User: The target is a translation elongation factor EFTu/EF1A C-terminal domain-containing protein.

Target sequence: MNNQREPDVEALVTYLSTEDGGRKSAMYEGFSPNHLVRDDYLTSGRHEFLDKDVVYPGDTVRVNVWFITPGVYPNTLWVGREISVQEAGHVIGTAGITKIYNKVLEKSS

Starting nanobody, numbered sequentially along the chain: EVQLVESGGGLVQAGESLRLSCAASGSLGRIAIAGWYRQPPGKQREGVAAIFMSGRTEYAESVKGRFAISKANAKNTVYLQMNSLRPEDTAVYYCKVSTGYGNYWGQGTQVTVSS

Predicted starting complex, target first:
Amino acid sequence: MNNQREPDVEALVTYLSTEDGGRKSAMYEGFSPNHLVRDDYLTSGRHEFLDKDVVYPGDTVRVNVWFITPGVYPNTLWVGREISVQEAGHVIGTAGITKIYNKVLEKSS
Amino acid sequence: EVQLVESGGGLVQAGESLRLSCAASGSLGRIAIAGWYRQPPGKQREGVAAIFMSGRTEYAESVKGRFAISKANAKNTVYLQMNSLRPEDTAVYYCKVSTGYGNYWGQGTQVTVSS
């Protein structure tokens, strides 16, 4: 099973349309863009689309995310936080965090 | 080439308000994220407020309830309403706008709050 551990977060992701500078092609299971989890830190994470099999530029979709190294940036996220989703050095969307499963990422309050 | 220009900074007394504007000289495309950052004297630049495509906003704890970010997409303009200003809000304020075509920074505007 590719998703043996829980996702790190659930997010509502809005992908920019192609006209707005987003991707030119559809996105499928396994899509692994970068996320700006800190002002100075981009990290890859795999997107699992919860409501669709294929996602197009311009879509808004619920997404589970598995970050590649969540222990490296602890206390960076909270429910309601919005972060950029990036590919090849430019923004392709934004992710609004709706749930945090991996508590290492959750900012203590 | 597209430039961001901040305006609305200046010298004010503690407790007063200022409204900062950040306007683009041309088209940026759809704003994915816009934000305000500030650099207090002798300190590193820090995030102040952000507004996202969804319309959701985010604020530093030190400014929650006092500052409000907004945008006018048709004008490619981002605003920061700063109420109940305090001397510790003294800083150069920068806007940043991110689109699918790039990241853009303004040159900064000075805000000075005297006691």
């Amino acid at each position: 099973m590719n998703n043996q551990r829980e996702p790190d977060v659930e997010a509502l992701v809005t992908y920019l349309s192609t006209e707005d500078g987003g991707r030119k092609s559809a996105m499928y299971e396994g899509f692994s863009p970068n996320h700006l989890v800190r002002d100075d830190y981009l990290t890859s994470g795999r997107h699992e689309f919860l409501d669709k099999d294929v996602v197009y530029p311009g879509d808004t979709v619920r997404v589970n995310v598995w970050f590649i190294t969540p222990g490296v940036y602890p206390n960076t996220l909270w429910v309601g936080r919005e972060i950029s989703v990036q590919e090849a050095g430019h923004v392709i969307g934004t992710a609004g965090i709706t749930k945090i499963y991996n508590k290492v990422l959750e900012k203590s309050s | 080439e597209v430039q961001l220009v901040e305006s609305g900074g200046g010298l004010v007394q503690a407790g007063e308000s200022l409204r900062l504007s950040c306007a683009a000289s041309g088209s940026l495309g759809r704003i994915a994220i816009a934000g305000w950052y500030r650099q207090p004297p002798g300190k590193q630049r820090e995030g102040v407020a952000a507004i996202f495509m969804s319309g959701r906003t985010e604020y530093a704890e030190s400014v929650k309830g006092r500052f409000a970010i907004s945008k006018a997409n048709a004008k490619n303009t981002v605003y920061l309403q700063m109420n109940s200003l305090r001397p510790e809000d003294t800083a150069v304020y920068y806007c940043k706008v991110s689109t699918g075509y790039g990241n853009y920074w303004g040159q900064g505007t000075q805000v000075t709050v005297s006691s």

Model: All structures and binding outcomes here are predictions, with no experiments behind them.

User: How does mutating the binder's glutamate 58 to phenylalanine affect binding strength?

Model: Glu58, in CDR2, rests against target Trp78 and forms a salt bridge with Arg81. Predicted binding strength increases, making this candidate the parent for further mutations. Phe58 packs against target Arg81 and Glu82, while binder Phe52 gains target Ile83 and Thr94. The extra packing may outweigh the lost salt bridge here.

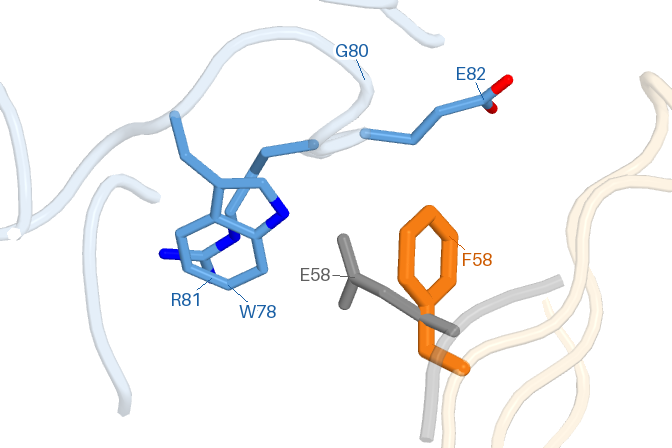
Glutamate 58 to phenylalanine, with the old side chain gray, the new one orange, and target Trp78, Arg81 and Glu82 blue. Here and below, any dashes link polar atoms that lie close in one sampled model; the discussion ignores those that don't recur across predictions.

User: Say what phenylalanine 52 to tyrosine, methionine 53 to phenylalanine, phenylalanine 58 to glutamate and tyrosine 101 to glycine do to the interaction.

Model: The three CDR2 residues cover a target patch including Leu16, Glu82 and Thr94, while Tyr101, in CDR3, hydrogen-bonds to the target backbone at Glu19 and Gly21. The modelled interaction loosens greatly. No reliable pose emerges, and no single mutation can be blamed.

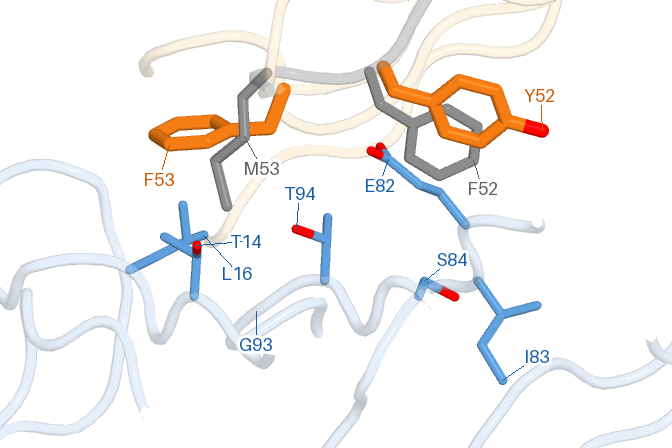
Methionine 53 to phenylalanine and phenylalanine 52 to tyrosine, near target Leu16, Glu82 and Thr94.

User: Do alanine 32 to valine, phenylalanine 52 to glutamate, serine 54 to glycine and glycine 100 to isoleucine tend to improve or spoil binding?

Model: Ala32, in CDR1, grazes target Leu16. Phe52 and Ser54 meet target Glu82, and Gly100's backbone hydrogen-bonds to target His90. The mutations are predicted to spoil binding badly, leaving the placement uncertain. Repulsion between Glu52 and target Glu82 could contribute.

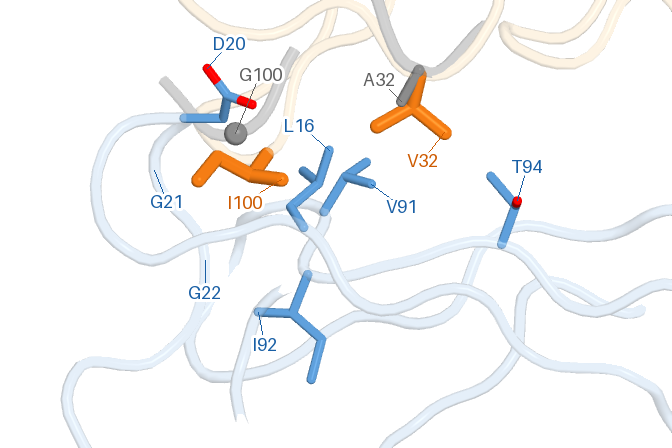
Glycine 100 to isoleucine and alanine 32 to valine, overlaid on the parent's pose near target Leu16 and Val91.

User: Is the binder improved by arginine 30 to tyrosine, isoleucine 33 to valine, phenylalanine 52 to histidine and tyrosine 101 to phenylalanine?

Model: Arg30 and Tyr101 touch target Asp20, Ile33 meets target Ser84, and Phe52 covers target Glu82, Ile83 and Thr94. It appears not; predicted binding worsens sharply. The binder docks differently, with Tyr30 and Phe101 now against target Glu82, suggesting that the original arrangement has lost its anchors.

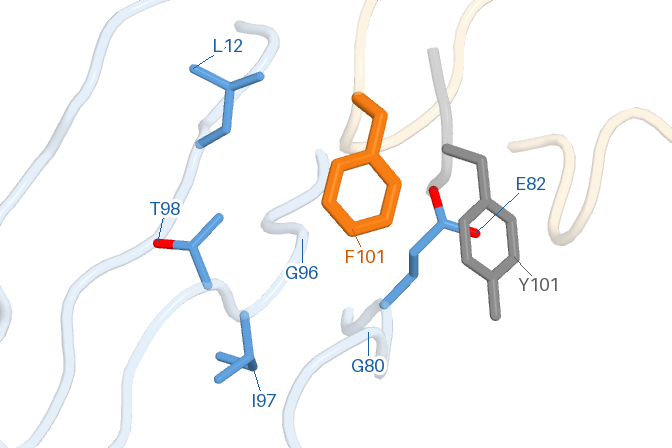
Tyrosine 101 to phenylalanine, with the parent overlaid on the candidate's pose near target Leu12, Gly80 and Glu82.

User: With glycine 100 to histidine and tyrosine 101 to glutamine, does the candidate bind more tightly than the parent?

Model: These CDR3 residues hold target His90 and the loop from Glu19 to Gly21. No, it is expected to bind far less tightly, with no dependable pose. Histidine may crowd the interface, or glutamine may fail to replace the ring's packing.

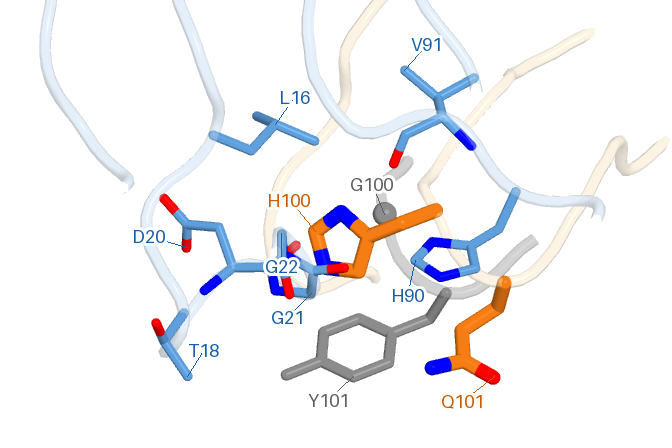
Glycine 100 to histidine and tyrosine 101 to glutamine, overlaid on the parent's pose near target Asp20 and His90.

User: What is the impact of serine 54 to threonine with asparagine 103 to aspartate?

Model: Ser54 hydrogen-bonds to target Glu82, while Asn103, in CDR3, has no lasting contact. Computed binding strength increases, and this becomes the parent. Thr54 keeps the bond and adds packing against Glu82, which binder Arg56 stops touching. The extra methyl may help, though an indirect effect of Asp103, still without a partner, remains possible.

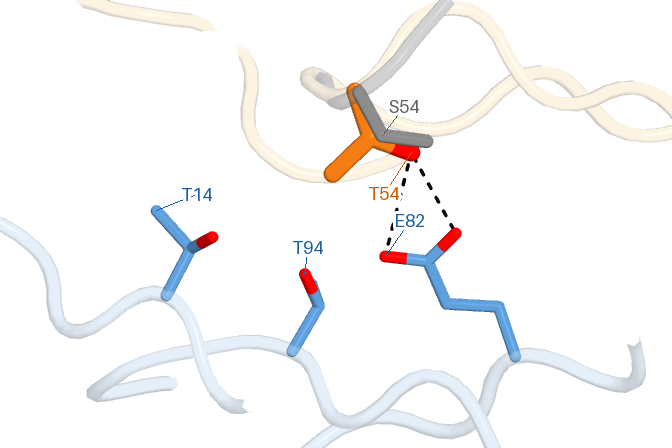
Serine 54 to threonine, near target Thr14, Glu82 and Thr94.

User: What do threonine 54 to serine, arginine 56 to isoleucine, phenylalanine 58 to glutamate and aspartate 103 to asparagine do to the interaction?

Model: Thr54, Arg56 and Phe58 line the target strand from Gly80 to Glu82; Asp103 has no steady partner. The predicted interaction loosens. Ile56 meets target Glu82 and Glu58 regains its salt bridge, but binder Ala32, Phe52 and Met53 each lose some packing, which may explain the decline.

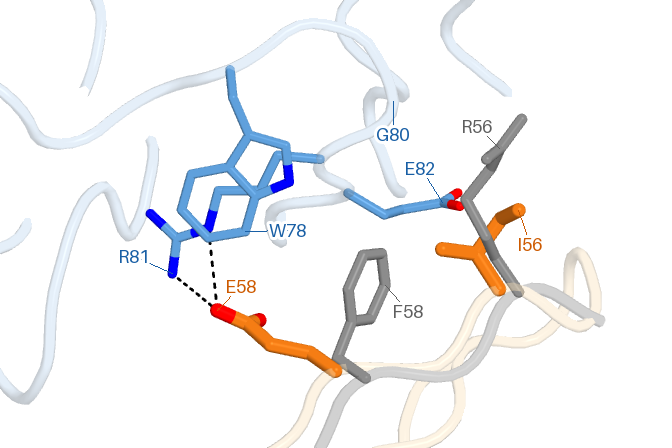
Phenylalanine 58 to glutamate and arginine 56 to isoleucine, near target Trp78, Arg81 and Glu82.

User: Does phenylalanine 52 to arginine tend to improve or spoil binding?

Model: Phe52 lies against target Glu82, Ile83 and Thr94. The mutation spoils predicted binding severely, and no convincing pose remains. Although arginine could pair with Glu82, this patch seems to prefer an uncharged ring.

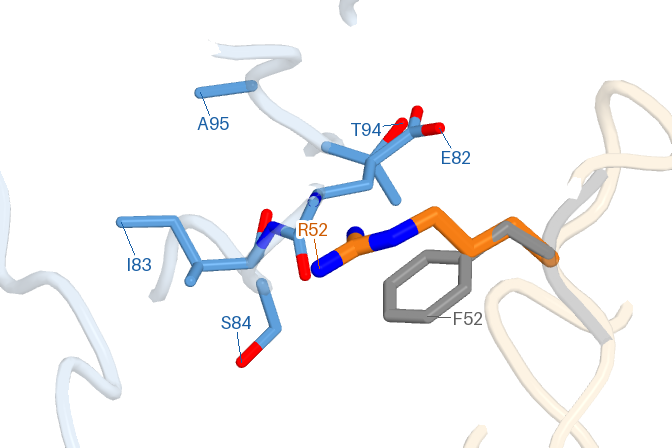
Phenylalanine 52 to arginine, overlaid on the parent's pose near target Glu82, Ile83 and Thr94.

User: Is the binder improved by threonine 54 to leucine?

Model: Thr54 hydrogen-bonds to target Glu82 and packs against it. It appears not; modelled binding is far worse. Leu54 only brushes target Thr14. The likely cost is the hydrogen bond, which leucine's nonpolar side chain cannot supply.

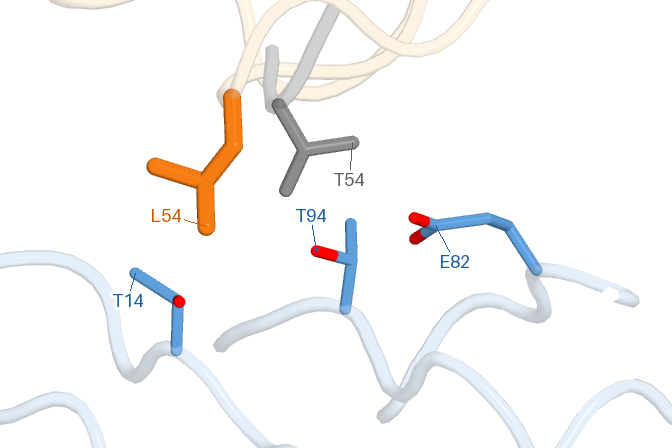
Threonine 54 to leucine, near target Thr14 and Glu82.

User: Does combining methionine 53 to leucine, threonine 54 to histidine, arginine 56 to histidine and phenylalanine 58 to asparagine give tighter binding?

Model: Met53 touches target Thr14, Leu16, Gly93 and Thr94, and the others line target Gly80 to Glu82. No, predicted binding is less tight. Both histidines hydrogen-bond to target Glu82, but Leu53 loses target Leu16 and Gly93, and Asn58 makes only glancing contact. The new bonds apparently do not repay the lost packing.

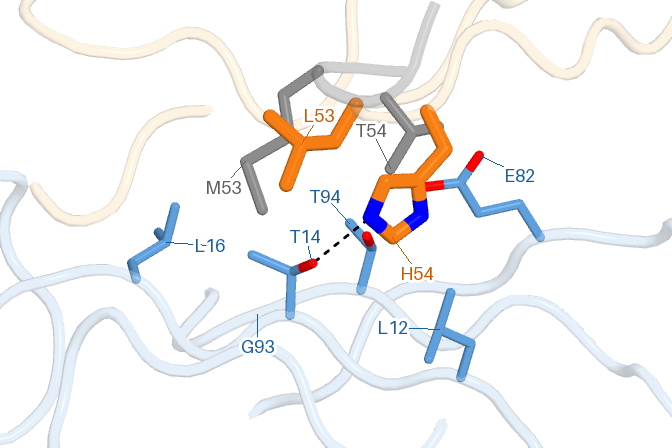
Methionine 53 to leucine and threonine 54 to histidine, near target Thr14, Leu16 and Glu82.

User: Identify the impact of arginine 30 to tyrosine, arginine 56 to glutamate, serine 98 to glycine and tyrosine 101 to phenylalanine.

Model: Arg30 and Tyr101 hold the target's Asp20 loop, Arg56 touches target Gly80, and Ser98 skims target Val91. Predicted binding strength decreases steeply, without a trustworthy pose. Losing Tyr101's hydrogen-bonding hydroxyl is one possible cause.

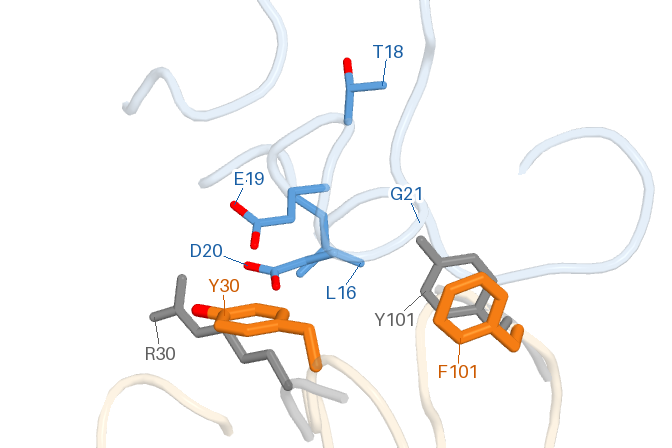
Tyrosine 101 to phenylalanine and arginine 30 to tyrosine, overlaid on the parent's pose near target Glu19 and Asp20.

User: Say what phenylalanine 52 to methionine does to the interaction.

Model: The ring spans target Glu82, Ile83 and Thr94. The computed interaction loosens greatly, and the binder has no clear placement. Hydrophobicity alone seems insufficient, so the ring's flat, rigid shape probably matters.

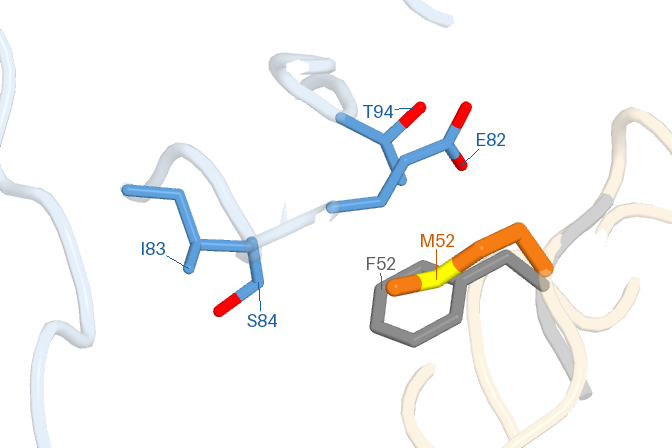
Phenylalanine 52 to methionine, near target Glu82, Ile83 and Thr94.

User: Do arginine 30 to tyrosine and threonine 99 to serine improve or spoil binding?

Model: Arg30, in CDR1, rests on target Asp20, while Thr99, in CDR3, hardly reaches target Val91. The pair is predicted to spoil binding badly, leaving the pose unresolved. Removing a positive charge beside Asp20 is a plausible cause, though the serine could also matter.

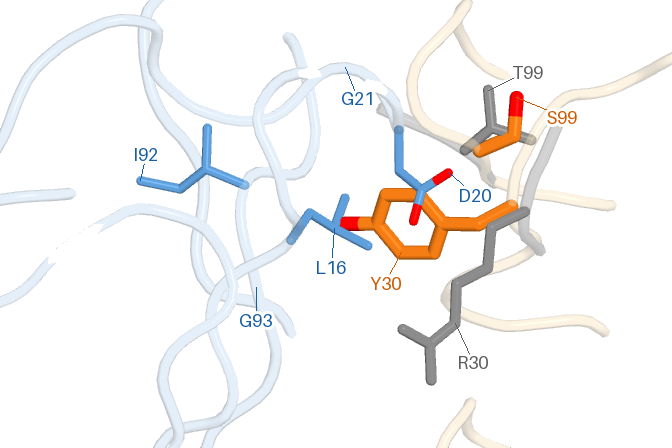
Arginine 30 to tyrosine and threonine 99 to serine, overlaid on the parent's pose near target Leu16 and Asp20.

User: Is the binder improved by phenylalanine 52 to valine, methionine 53 to threonine, glycine 100 to aspartate and tyrosine 101 to phenylalanine?

Model: Phe52 and Met53 pack around target Thr94, while Gly100 and Tyr101 bond to target His90 and the Asp20 loop. It appears not; expected binding is much worse, with no credible pose. Disturbing CDR2 and CDR3 together probably leaves too little support.

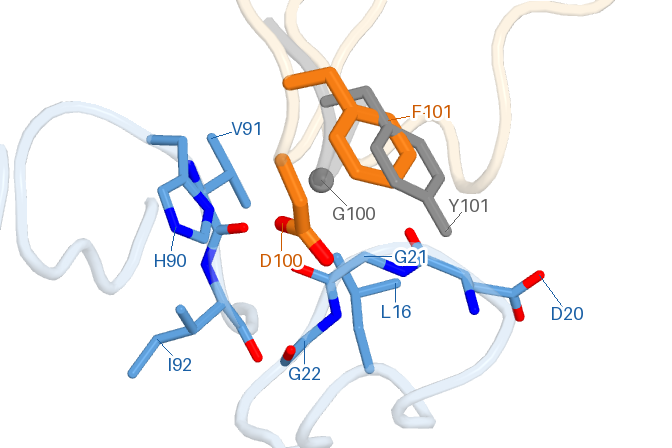
Glycine 100 to aspartate and tyrosine 101 to phenylalanine, overlaid on the parent's pose near target Asp20 and His90.

User: With alanine 32 to valine, threonine 54 to serine, arginine 56 to threonine and phenylalanine 58 to glutamate, does the candidate bind more tightly?

Model: Ala32 touches target Leu16, and the others line target Gly80 to Glu82. Yes, it is predicted to bind more tightly and becomes the parent. Val32 packs against target Leu16 and Val91, and both Ser54 and Thr56 hydrogen-bond to target Glu82. Glu58 and Arg30 form salt bridges with target Arg81 and Asp20 respectively, although Met53 loses some packing. Since Ser54 and Glu58 also appear together in a losing candidate, Val32 and Thr56 are the likelier contributors, but neither is isolated.

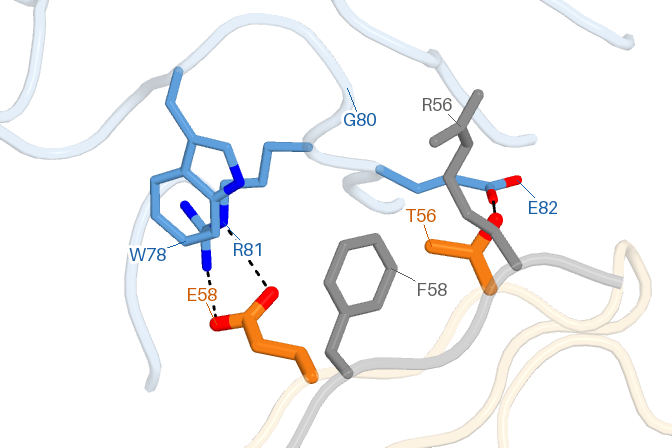
Phenylalanine 58 to glutamate and arginine 56 to threonine, near target Trp78, Arg81 and Glu82.

User: How do arginine 30 to leucine, serine 54 to glycine, glutamate 58 to isoleucine and glycine 100 to glutamate affect binding strength?

Model: These residues bond to target Asp20, Glu82, Arg81 and His90, respectively. Modelled binding strength decreases sharply, and no pose is reliable. Removing salt bridges and a hydroxyl together probably contributes.

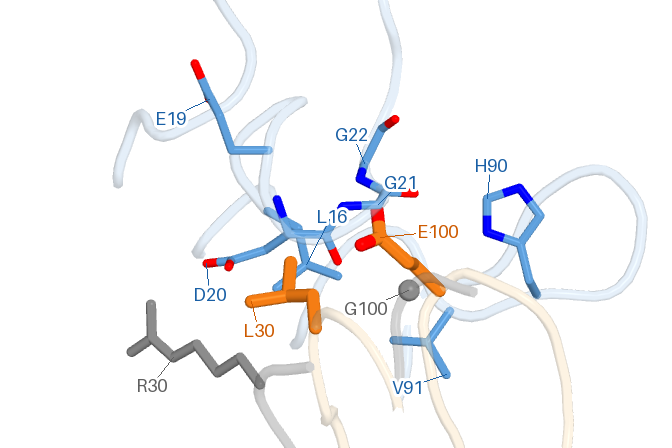
Glycine 100 to glutamate and arginine 30 to leucine, overlaid on the parent's pose near target Asp20 and His90.

User: What do valine 32 to alanine, glutamate 58 to asparagine, tyrosine 101 to tryptophan and aspartate 103 to asparagine do to the interaction?

Model: Val32 touches target Leu16 and Val91, Glu58 pairs with target Arg81, Tyr101 bonds to target Glu19's backbone, and Asp103 lacks a partner. The predicted interaction loosens greatly. Trp101 keeps the loop packing without the hydrogen bond, Ala32 loses target Val91, Asn58 disengages and Arg30's salt bridge disappears. These losses likely add up.

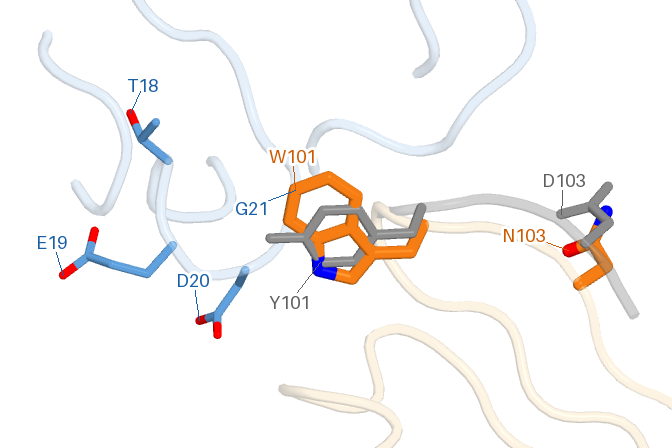
Tyrosine 101 to tryptophan and aspartate 103 to asparagine, with target Glu19, Asp20 and Gly21.

User: Do isoleucine 33 to arginine, methionine 53 to leucine, glutamate 58 to asparagine and tyrosine 101 to arginine improve or spoil binding?

Model: Their target partners include Ser84, Leu16, Arg81 and Asp20, respectively. The mutations spoil computed binding severely. With the pose uncertain, contacts cannot explain why.

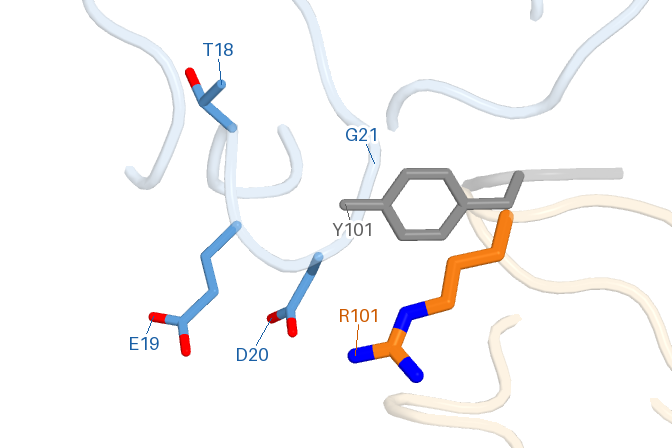
Tyrosine 101 to arginine, near target Glu19, Asp20 and Gly21.

User: Is the binder improved by phenylalanine 52 to isoleucine?

Model: Phe52 still covers target Glu82, Ile83 and Thr94. It appears not; predicted binding is far worse. Ile52 retains only Glu82, suggesting that a shorter, branched side chain cannot span the patch.

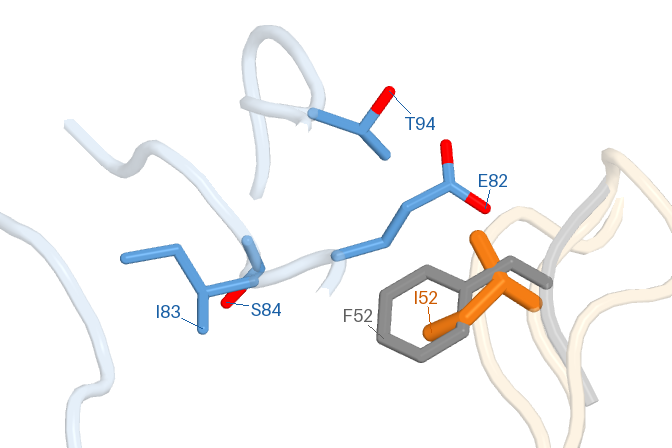
Phenylalanine 52 to isoleucine, near target Glu82, Ile83 and Thr94.

User: Which design is best overall, and what does this target want?

Model: The best carries alanine 32 to valine, arginine 56 to threonine and asparagine 103 to aspartate. Its interface is confidently modelled, and its predicted binding is far better than the starting nanobody's.

Final sequence: EVQLVESGGGLVQAGESLRLSCAASGSLGRIVIAGWYRQPPGKQREGVAAIFMSGTTEYAESVKGRFAISKANAKNTVYLQMNSLRPEDTAVYYCKVSTGYGDYWGQGTQVTVSS

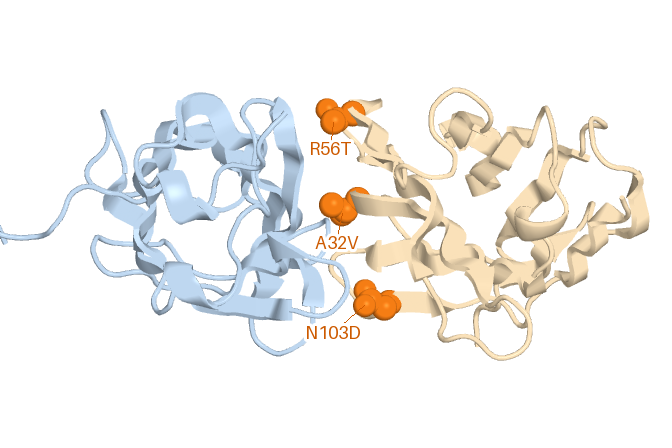
The final complex, with the target pale blue, the binder pale orange and side chains that differ from the start as orange spheres.

The predictions favor a binder that holds both the target's Glu82 strand and its Asp20 loop. Single mutations give the clearest lessons: keep phenylalanine at binder position 52 and a small hydrogen-bond donor, serine or threonine, at 54. Position 58 can use either phenylalanine's packing or glutamate's salt bridge to target Arg81, depending on its neighbors.

Combined mutations suggest, less firmly, valine at 32 against target Leu16 and Val91, methionine at 53 beside Leu16, and threonine at 56 bonding to Glu82. They also favor keeping binder Arg30 and Tyr101 on the target's Asp20 loop, and Gly100 beside target His90.

The predictions argue against arginine, methionine or isoleucine at 52 and leucine at 54. More tentatively, they argue against removing Arg30's charge, enlarging Gly100 or giving up Tyr101's hydroxyl.